The target is a bacterial D,D-heptose 1,7-bisphosphate phosphatase.

Target sequence: MSSISSLELKEGWTLFLDRDGVINRRIPDGYVKSPGQFEFLPGVLEAIKIFTGIFDRIIIVTNQQGIGRGLMTSKELEEVHSSMKDSILKAGGKIDAIYYCPDLRQSGSFMRKPAVGMGLKARKDFPAIRFHKSIMAGDTFSDMLFGKRLGMVNALIGAETSEIKASGEIPDYLYPDLISFARDLPVR

Starting nanobody binder, numbered sequentially along its chain: EVQLVESGGGLVQPGGSLRLSCAASGFIISTYNMAWFRQAPGKEREGVSGIIPLGIETYYADSVKGRFTISSDNAKNTVYLQMNSLRPEDTAVYYCARVNFGGFFRDGSGPKAYWGKGTLVTVSS

Computed backbone of the complex, before any changes:
């Protein structure tokens, strides 16, 4: 496997990020329902600042079935995201858009990762997105399959799960955390 | 077993056209990134064109944009490269590949790939 530093990260590259387990700490058996429950993982604010200097666009794509389960509202999620974006901005980073899917896992929703609907919506909103010039950074099999289905480079954040090991074809890169990923990227 | 068989190469004069085919077996092409690479004598292998799963997006090296078109026929499990307005610098062995992800890389190790044996294209008057 060649180093990620061999990628030609020229103009036009887009970073797609999962939220839970990548940007913020997961809540065991639960959901982040308010800004007070949102905890950035170590190094994430610095990582996003680095990404801001490298990528033309930074897009969050997140499955949020807590809404479909009736455990939180879209308005509550949007408050969480507004607070998150404010913290990122204060740290010198940016997020260009956030896409979330409220639907239940079993619904078969085209918008729910590993289905690709949020990626296609992002390209509709940002016509300059090219998936072959995109990286998906996530911590689950559904993140990696989402990226693979769109022809992206896949960076797994954290440890390989049994599903990912069984796949044999993903991820392309593995990092213990988002800041390790950010520091391994080539400088423009 | 993954196999890729290229065909359609040959001798053609400048300004001419050729269509390369890559017949795939052992997998379904619409679920993978497929790409064409080429290697001229004494030069490194370079990316030419690619197509991501389901044909959602195609991409091209700057040197071939507007002249080459990648496409696929999922019923025949085959990828094509239509090459128009050929130039002497297009002379190379052309390889079909199944690659892990899109884009082109300079180093020879690239992403994991399954390669065909190649087909020679010669552009000469």
């Amino acid at each position: 496997m060649s180093s990620i530093s061999s990628l030609e990260l020229k103009e036009g590259w887009t970073l797609f990020l999962d939220r839970d387990g990548v940007i913020n700490r997961r809540i065991p058996d639960g959901y982040v329902k308010s800004p007070g429950q949102f905890e950035f993982l170590p190094g994430v604010l610095e990582a996003i600042k680095i990404f801001t200097g490298i990528f033309d666009r930074i897009i969050i794509v997140t499955n949020q079935q807590g809404i479909g389960r009736g455990l939180m509202t879209s308005k509550e999620l949007e408050e969480v995201h507004s607070s998150m974006k404010d913290s990122i901005l204060k740290a010198g980073g940016k997020i260009d858009a956030i896409y979330y899917c409220p639907d239940l896992r079993q619904s078969g929703s085209f918008m729910r990762k590993p289905a690709v609907g949020m990626g296609l919506k992002a390209r509709k909103d940002f016509p300059a997105i090219r998936f072959h010039k995109s990286i998906m950074a996530g911590d689950t099999f559904s993140d990696m399959l989402f990226g693979k289905r769109l022809g992206m480079v896949n960076a797994l954040i954290g440890a390989e799960t049994s599903e990912i090991k069984a796949s044999g074809e993903i991820p392309d890169y593995l990092y213990p955390d988002l800041i390790s990923f950010a520091r391994d990227l080539p400088v423009r | 077993e993954v196999q890729l068989v290229e065909s359609g190469g040959g001798l053609v004069q400048p300004g001419g056209s050729l269509r390369l085919s890559c017949a795939a077996s052992g997998f379904i092409i619409s679920t993978y990134n497929m790409a064409w690479f080429r290697q001229a004598p004494g030069k490194e292998r370079e990316g030419v064109s690619g197509i991501i799963p389901l044909g959602i997006e195609t991409y091209y090296a700057d040197s071939v944009k507007g002249r080459f078109t990648i496409s696929s026929d999922n019923a025949k499990n085959t990828v094509y490269l239509q090459m128009n307005s050929l130039r002497p610098e297009d002379t190379a062995v052309y390889y079909c590949a199944r690659v892990n992800f899109g884009g082109f890389f300079r180093d020879g190790s690239g992403p994991k790939a399954y390669w065909g044996k190649g087909t020679l294209v010669t552009v000469s008057s």

Every structure and binding effect described here comes from computational prediction, and none from measurement.

## Candidate 1

The binder's CDR2 receives L to M at position 54 and G to A at position 55. Neither original residue keeps up a target contact. Are these mutations expected to enhance or reduce affinity?

Prediction: Enhance it, making this the current lead. The binder shifts, M54 lies against target V116 and R149, and A55 meets target F131 while its backbone hydrogen-bonds to target R123. Some neighbouring contacts are lost, but the added nonpolar packing probably compensates.

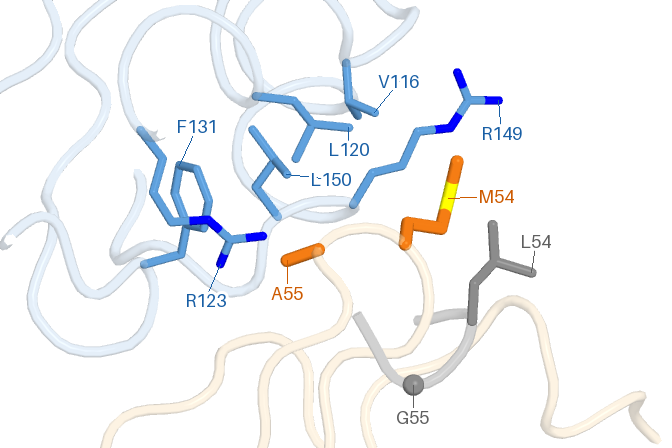
L to M at position 54 and G to A at position 55 near target V116, R123, F131 and R149, with the old binder overlaid on the new pose (old side chains gray, new orange, target blue). These views use one predicted model apiece and draw its polar contacts as dashes; only those that persist from model to model count as bonds in the text.

## Candidate 2

The mutations are T to N at position 31 (CDR1) and F to G at position 101 (CDR3). T31 has no lasting contact, while F101 rests on target D172. Is this variant a weaker or stronger partner?

Prediction: Stronger, it appears, and it becomes the current lead. N31 holds no contact, and G101 only grazes target G151, M152, V153 and D172. Binder F105 gains target W13 and binder K112 gains target E169, although M54 leaves target V116. Removing the ring may let CDR3 settle, but neither mutation is tested alone.

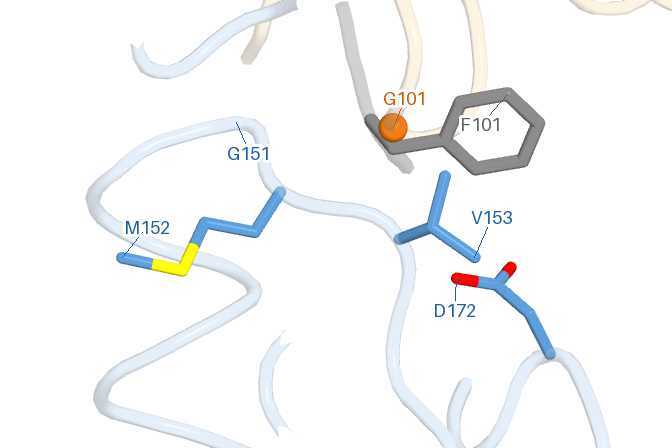
F to G at position 101, beside target G151, M152, V153 and D172.

## Candidate 3

CDR3 takes G to A at position 103 and A to T at position 113, where neither residue engages the target. Does this help or harm binding?

Prediction: It helps, and both mutations join the current lead. The new residues also stay off the target, but binder F105 gains packing with target L7. The benefit may come indirectly, through loop shape.

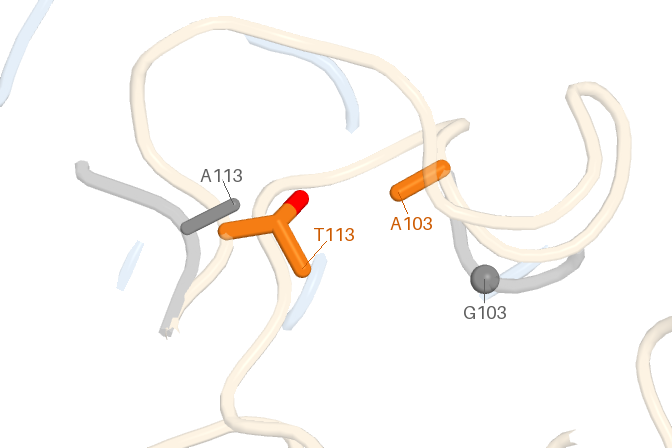
G to A at position 103 and A to T at position 113, with the old binder overlaid on the new pose and no target residue close enough to draw.

## Candidate 4

Here the mutations are N to K at position 31 and N to Q at position 100 (CDR3). N31 brushes target R149, and N100 brushes target D172. Is complex formation favoured or disfavoured?

Prediction: Neither, to any clear extent, so the current lead stays. K31 skims target K148, and Q100 skims target K148, I170 and D172. Binder R106 gains target L7, but the mutations themselves seem merely to exchange light contacts.

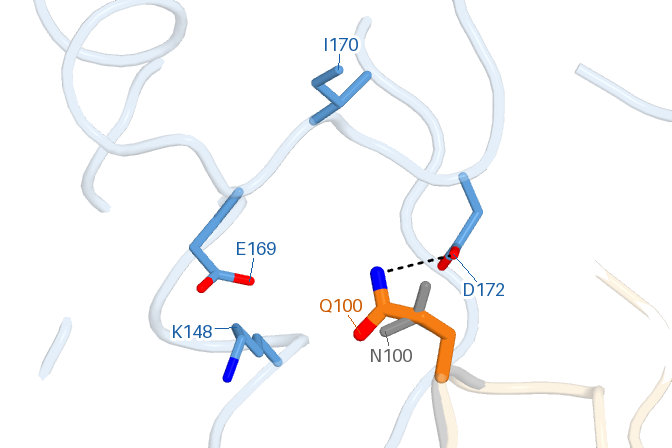
N to Q at position 100, near target K148, E169, I170 and D172.

## Candidate 5

This candidate pairs Y to L at position 32 (CDR1) with G to F at position 101. Y32 leans on target K148, and G101 lightly meets target G151 to V153 and D172. Is binding better, worse or the same?

Prediction: Far worse, and the current lead stays. L32 loses the contact. F101 presses on target D172, the binder shifts, and F105 leaves target W13 and H132. This fits the idea that bulk at 101 displaces CDR3, although position 32 may contribute.

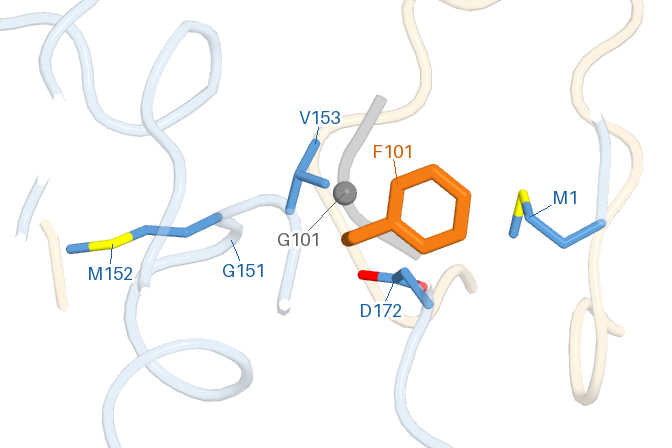
G to F at position 101, among target M1, G151, M152, V153 and D172.

## Candidate 6

CDR3 receives G to Y at position 101 and K to R at position 112. G101 sits lightly by target V153 and its neighbours, while K112 grazes target I170. Should affinity be expected to rise or fall?

Prediction: It falls steeply, so neither mutation is kept. Y101 contacts target M152, V153 and D172. R112 forms a salt bridge with target D172, and both packs against target I170 and hydrogen-bonds to its backbone. Yet binder F105 loses target L7, again suggesting that a ring at 101 disturbs the loop.

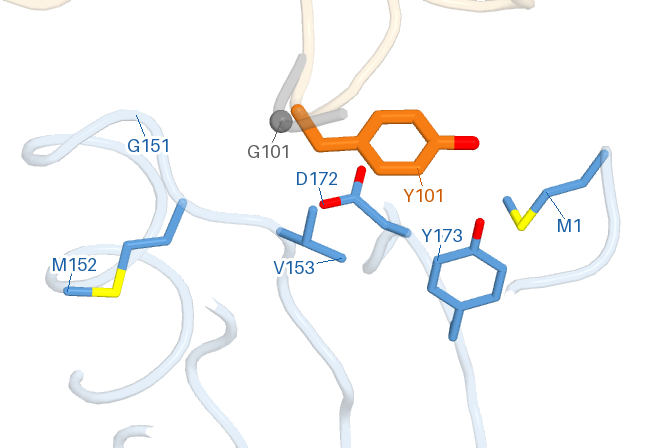
G to Y at position 101, near target M1, G151 to V153, D172 and Y173.

## Candidate 7

The mutations are I to D at position 56 (CDR2) and G to F at position 102 (CDR3). The I56 backbone hydrogen-bonds to target R123, and G102 skims target L7 and V153. Does this make a weaker or stronger partner?

Prediction: Much weaker, it appears, and the current lead is unchanged. D56 loses the bond and forms no salt bridge in its place. F102 reaches target D172 and Y173, but binder Y32, A55 and F105 lose target K148, L150 and W13, respectively. Either mutation could be unseating the loops.

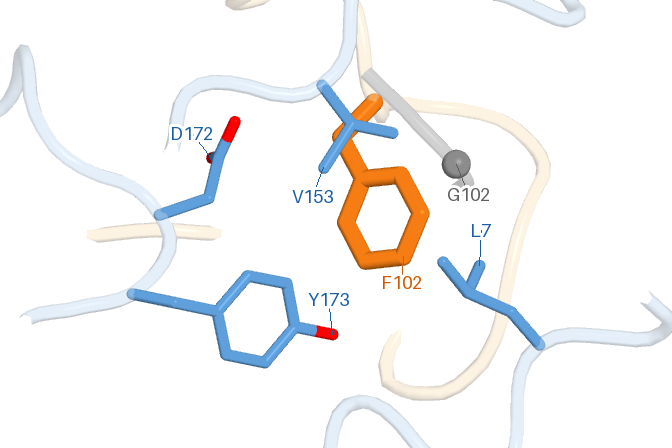
G to F at position 102, with target L7, V153, D172 and Y173.

## Candidate 8

G to S at position 101 accompanies K to R at position 112. The original residues lightly touch the target around V153 and I170, respectively. Put plainly, is binding helped or harmed?

Prediction: Harmed, so the current lead stays. S101 keeps glycine's light contacts, and R112 repeats its interactions with target I170 and D172. Candidate 6 differs only at 101 and fares worse, so serine seems less costly there than tyrosine. The contacts do not explain the remaining loss.

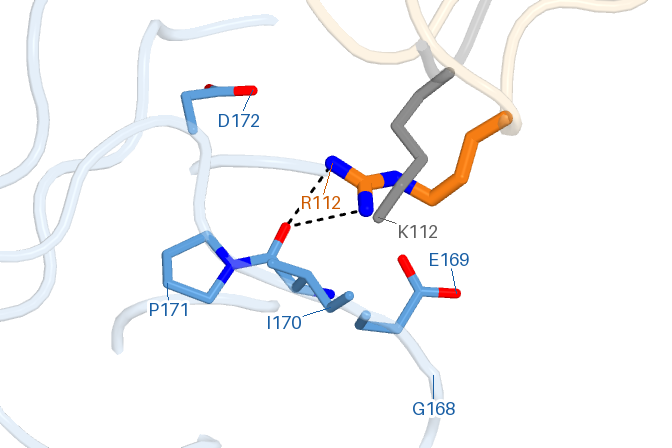
K to R at position 112, alongside target G168 to D172.

## Candidate 9

This pair is Y to D at position 32 and F to N at position 105 (CDR3). Y32 rests against target K148, and F105 nestles among target L7, W13, H132 and K133. Do the mutations favour or disfavour the complex?

Prediction: They disfavour it and are dropped. D32 forms a salt bridge with target K148, but binder R98 also comes near that like-charged lysine. N105 only brushes target W13, H132 and K133. A small amide probably cannot replace a ring on this partly hydrophobic patch.

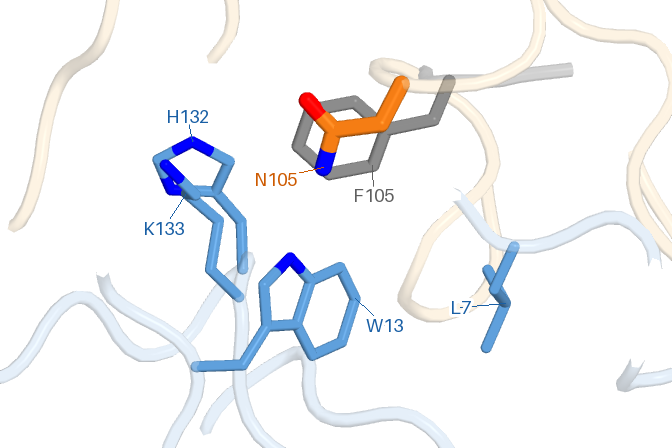
F to N at position 105, facing target L7, W13, H132 and K133.

## Candidate 10

CDR3 takes G to A at position 101 and R to T at position 106. G101 grazes the target around V153, and R106 hydrogen-bonds to target Y173. Is binding better than, worse than or level with the current lead?

Prediction: Worse, so neither mutation carries forward. A101 sits against target V153, T106 loses the hydrogen bond, and binder F105 leaves target L7. Even a methyl group may crowd position 101, though the shorter reach of threonine could also explain the loss.

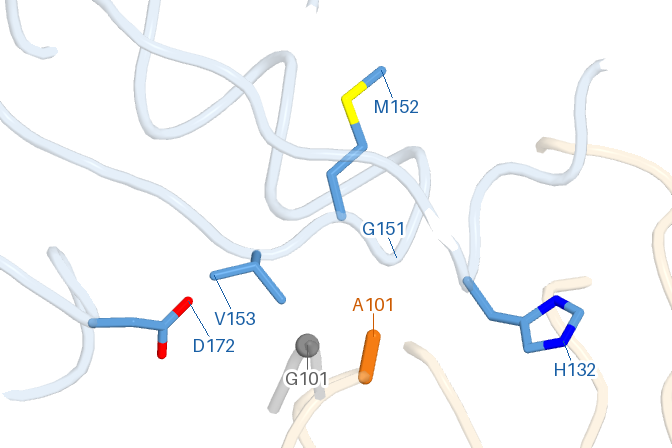
G to A at position 101, near target H132, G151 to V153 and D172.

## Candidate 11

The mutations are N to G at position 31 and G to Q at position 102. N31 skims target R149, while G102 skims target L7 and V153. Is the expected effect on affinity enhancing or reducing?

Prediction: Reducing, and the current lead stays. G31 makes no lasting contact, Q102 keeps glycine's light ones, and binder N100 gains a hydrogen bond to target D172. The contacts offer little explanation, but the loop may need glycine's backbone freedom at 102.

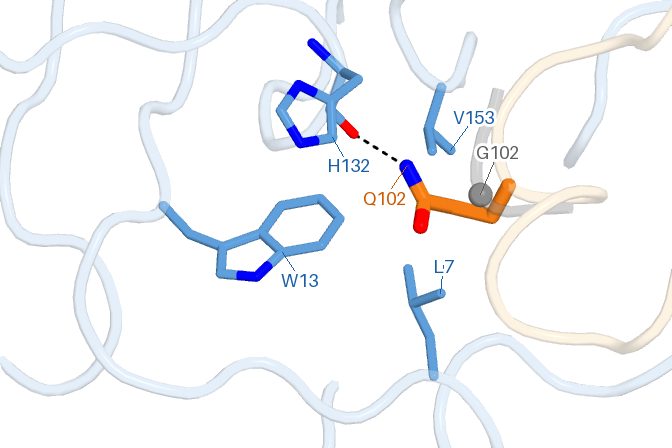
G to Q at position 102, beside target L7, W13, H132 and V153.

## Candidate 12

Y to S at position 32 comes with G to Y at position 102. Y32 lies on target K148, and G102 is in light contact with target L7 and V153. Does the target gain a weaker or stronger partner?

Prediction: Far weaker, it appears, so both mutations are dropped. S32 loses the contact. Y102 presses against target V153 and Y173, while binder F105 loses target L7. As in candidate 7, a ring at 102 seems to pack at F105's expense.

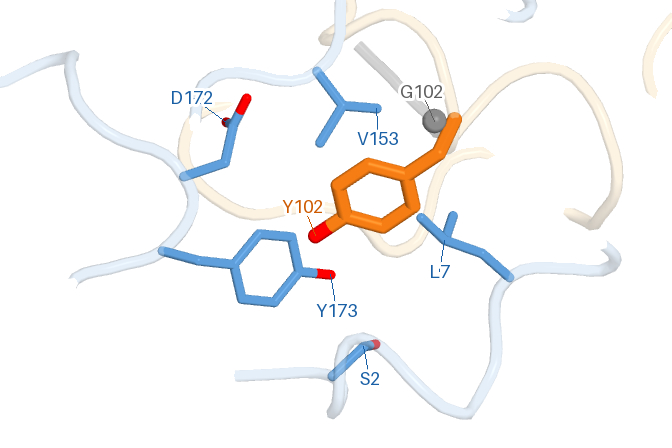
G to Y at position 102, among target S2, L7, V153, D172 and Y173.

## Candidate 13

This candidate carries Y to K at position 32 and I to D at position 56. Y32 contacts target K148, and the I56 backbone bonds to target R123. Do the mutations help or harm binding?

Prediction: They harm it, leaving the current lead in place. Neither new residue holds a contact. Despite gains elsewhere, binder A55 loses target L150, and F105 loses target L7 and W13. K32 may be repelled by target K148, and D56 may again unsettle CDR2.

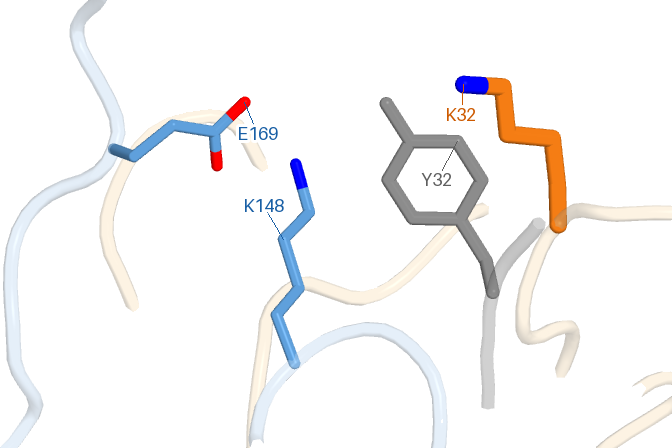
Y to K at position 32, near target K148 and E169.

## Candidate 14

CDR2 receives I to M at position 52 and I to T at position 56. I52 fits against target H132, L150 and G151, and the I56 backbone bonds to target R123. Is association favoured or disfavoured?

Prediction: Strongly disfavoured, and the current lead stays. T56 hydrogen-bonds to target R123, but M52 only grazes isoleucine's former partners, and binder Y32 leaves target K148. Branched isoleucine probably fits this spot better than flexible methionine, though either mutation could be responsible.

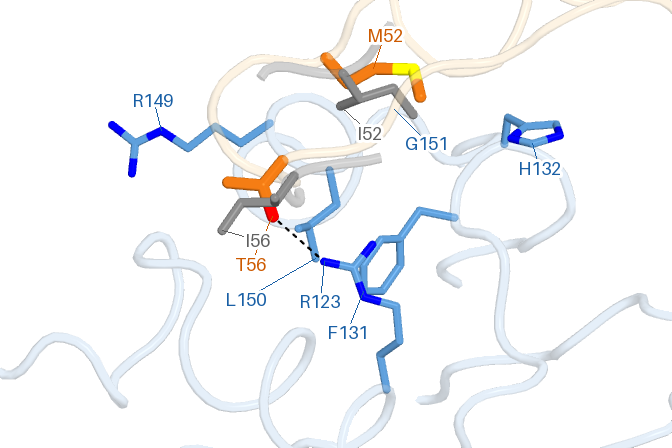
I to M at position 52 and I to T at position 56, with target R123, F131, H132 and R149 to G151.

## Candidate 15

CDR3 takes V to I at position 99 and K to Y at position 112. V99 has no lasting contact, and K112 brushes target I170. Does this variant bind better, worse or the same?

Prediction: Better, and it becomes the current lead. I99 stays off the target, while Y112 lies against target G168 and E169. Binder N100 gains hydrogen bonds to target D172 and the backbone of target E169. The flat ring may suit this target loop, and I99 may help position N100.

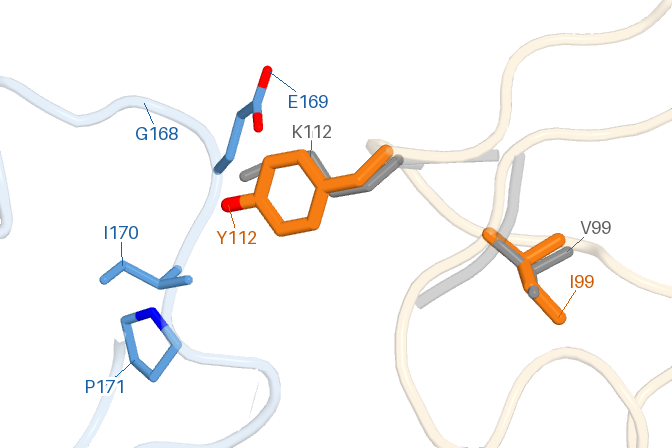
V to I at position 99 and K to Y at position 112, near target G168 to P171.

## Candidate 16

The mutations are Y to S at position 32 and N to S at position 100. Y32 rests on target K148, and N100 hydrogen-bonds to target K148, D172 and the E169 backbone. Are they expected to enhance or reduce affinity?

Prediction: Neither, and the current lead stays. S32 loses its contact, and S100 bonds only to target D172. The lost interactions appear dispensable here, which also points to position 102 as the main problem in candidate 12.

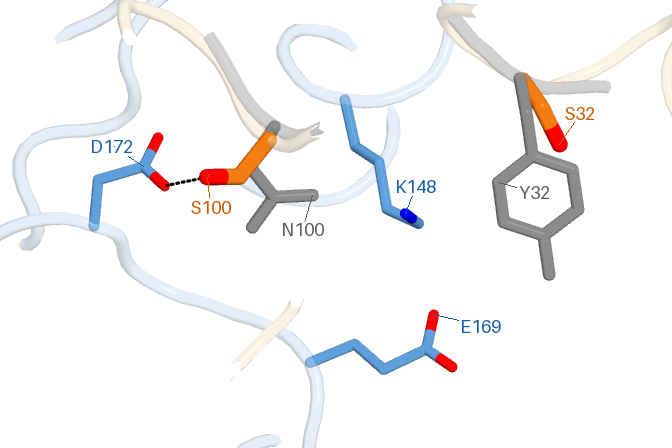
Y to S at position 32 and N to S at position 100, with target K148, E169 and D172.

## Candidate 17

Y to P at position 59 (CDR2) joins R to Q at position 98 (CDR3). Y59 leans on target H132, and R98 forms a salt bridge with target E169. Is this a weaker or stronger partner?

Prediction: Much weaker, it appears, so neither mutation is kept. P59 still meets target H132, but neutral Q98 loses the bridge. The binder shifts, separating I52 from target H132, I56 from target R123 and N100 from target E169. Lost charge pairing and backbone distortion by proline are both plausible causes.

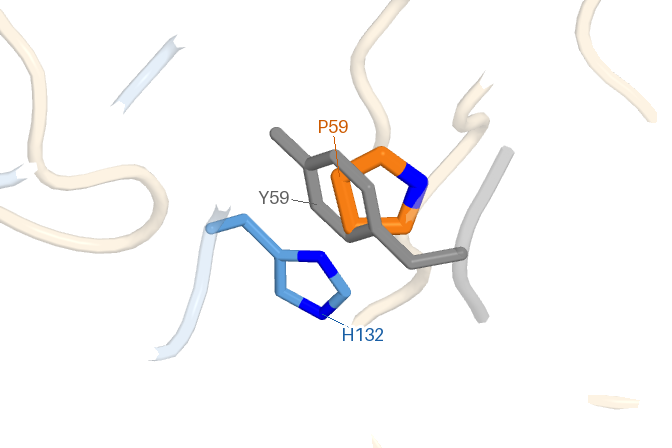
Y to P at position 59, beside target H132.

## Candidate 18

The mutations are Y to K at position 59 and G to E at position 102. Y59 contacts target H132, and G102 skims target L7 and V153. Is binding helped or harmed?

Prediction: Badly harmed, and the current lead stays. No reliable bound arrangement emerges, so new contacts cannot be assigned. Glutamate might crowd the loop or be repelled by target D172, and lysine may be a poor substitute for the ring at 59.

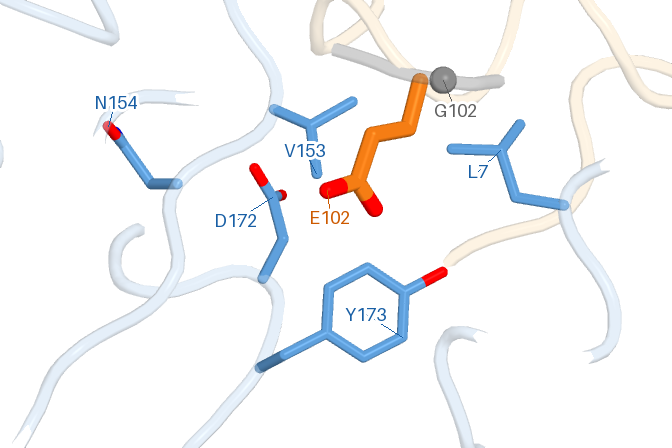
G to E at position 102 near target L7, V153, N154, D172 and Y173, with the variant overlaid on the earlier design's pose.

## What the predictions favour

Candidate 15 is the best overall, combining its mutations with those of candidates 1, 2 and 3. It is predicted to bind far better than the starting binder, with a confidently modelled interface.

Final sequence: EVQLVESGGGLVQPGGSLRLSCAASGFIISNYNMAWFRQAPGKEREGVSGIIPMAIETYYADSVKGRFTISSDNAKNTVYLQMNSLRPEDTAVYYCARINGGAFFRDGSGPYTYWGKGTLVTVSS

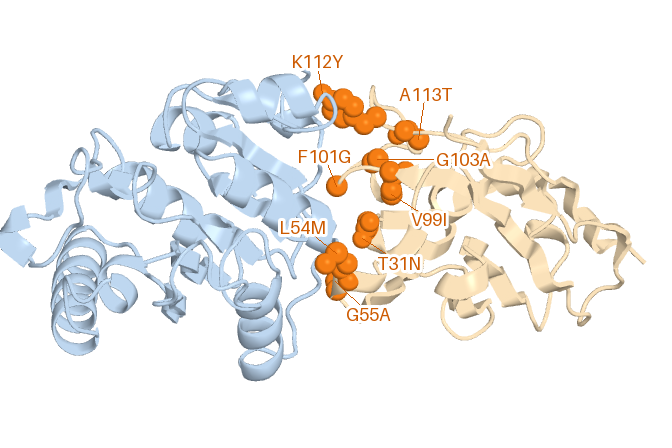
The whole final complex, with the target pale blue, the binder pale orange and side chains that differ from the start as orange spheres.

Because mutations come in pairs, preferences at single positions remain inferences. In CDR2, the predictions favour nonpolar side chains: I52 against target H132, L150 and G151, M54 against target V116 and R149, and a small A55 against target F131 and L150. The backbones of binder A55 and I56 bond to target R123. Binder E57, never varied, supplies a salt bridge to that arginine, and Y59 sets a ring against target H132.

In CDR3, they favour an aromatic F105 among target L7, W13, H132 and K133, and Y112 against target G168 and E169. Positive R98 pairs with target E169, and the long R106 reaches target Y173. Binder positions 32 and 100 appear more forgiving, since both accept serine together.

The predictions argue against replacing glycine at 101 or 102, especially with a ring, and against aspartate at 56 or giving up I52, Y59 or R98. New contacts seem to offer little when they pull F105 from its patch.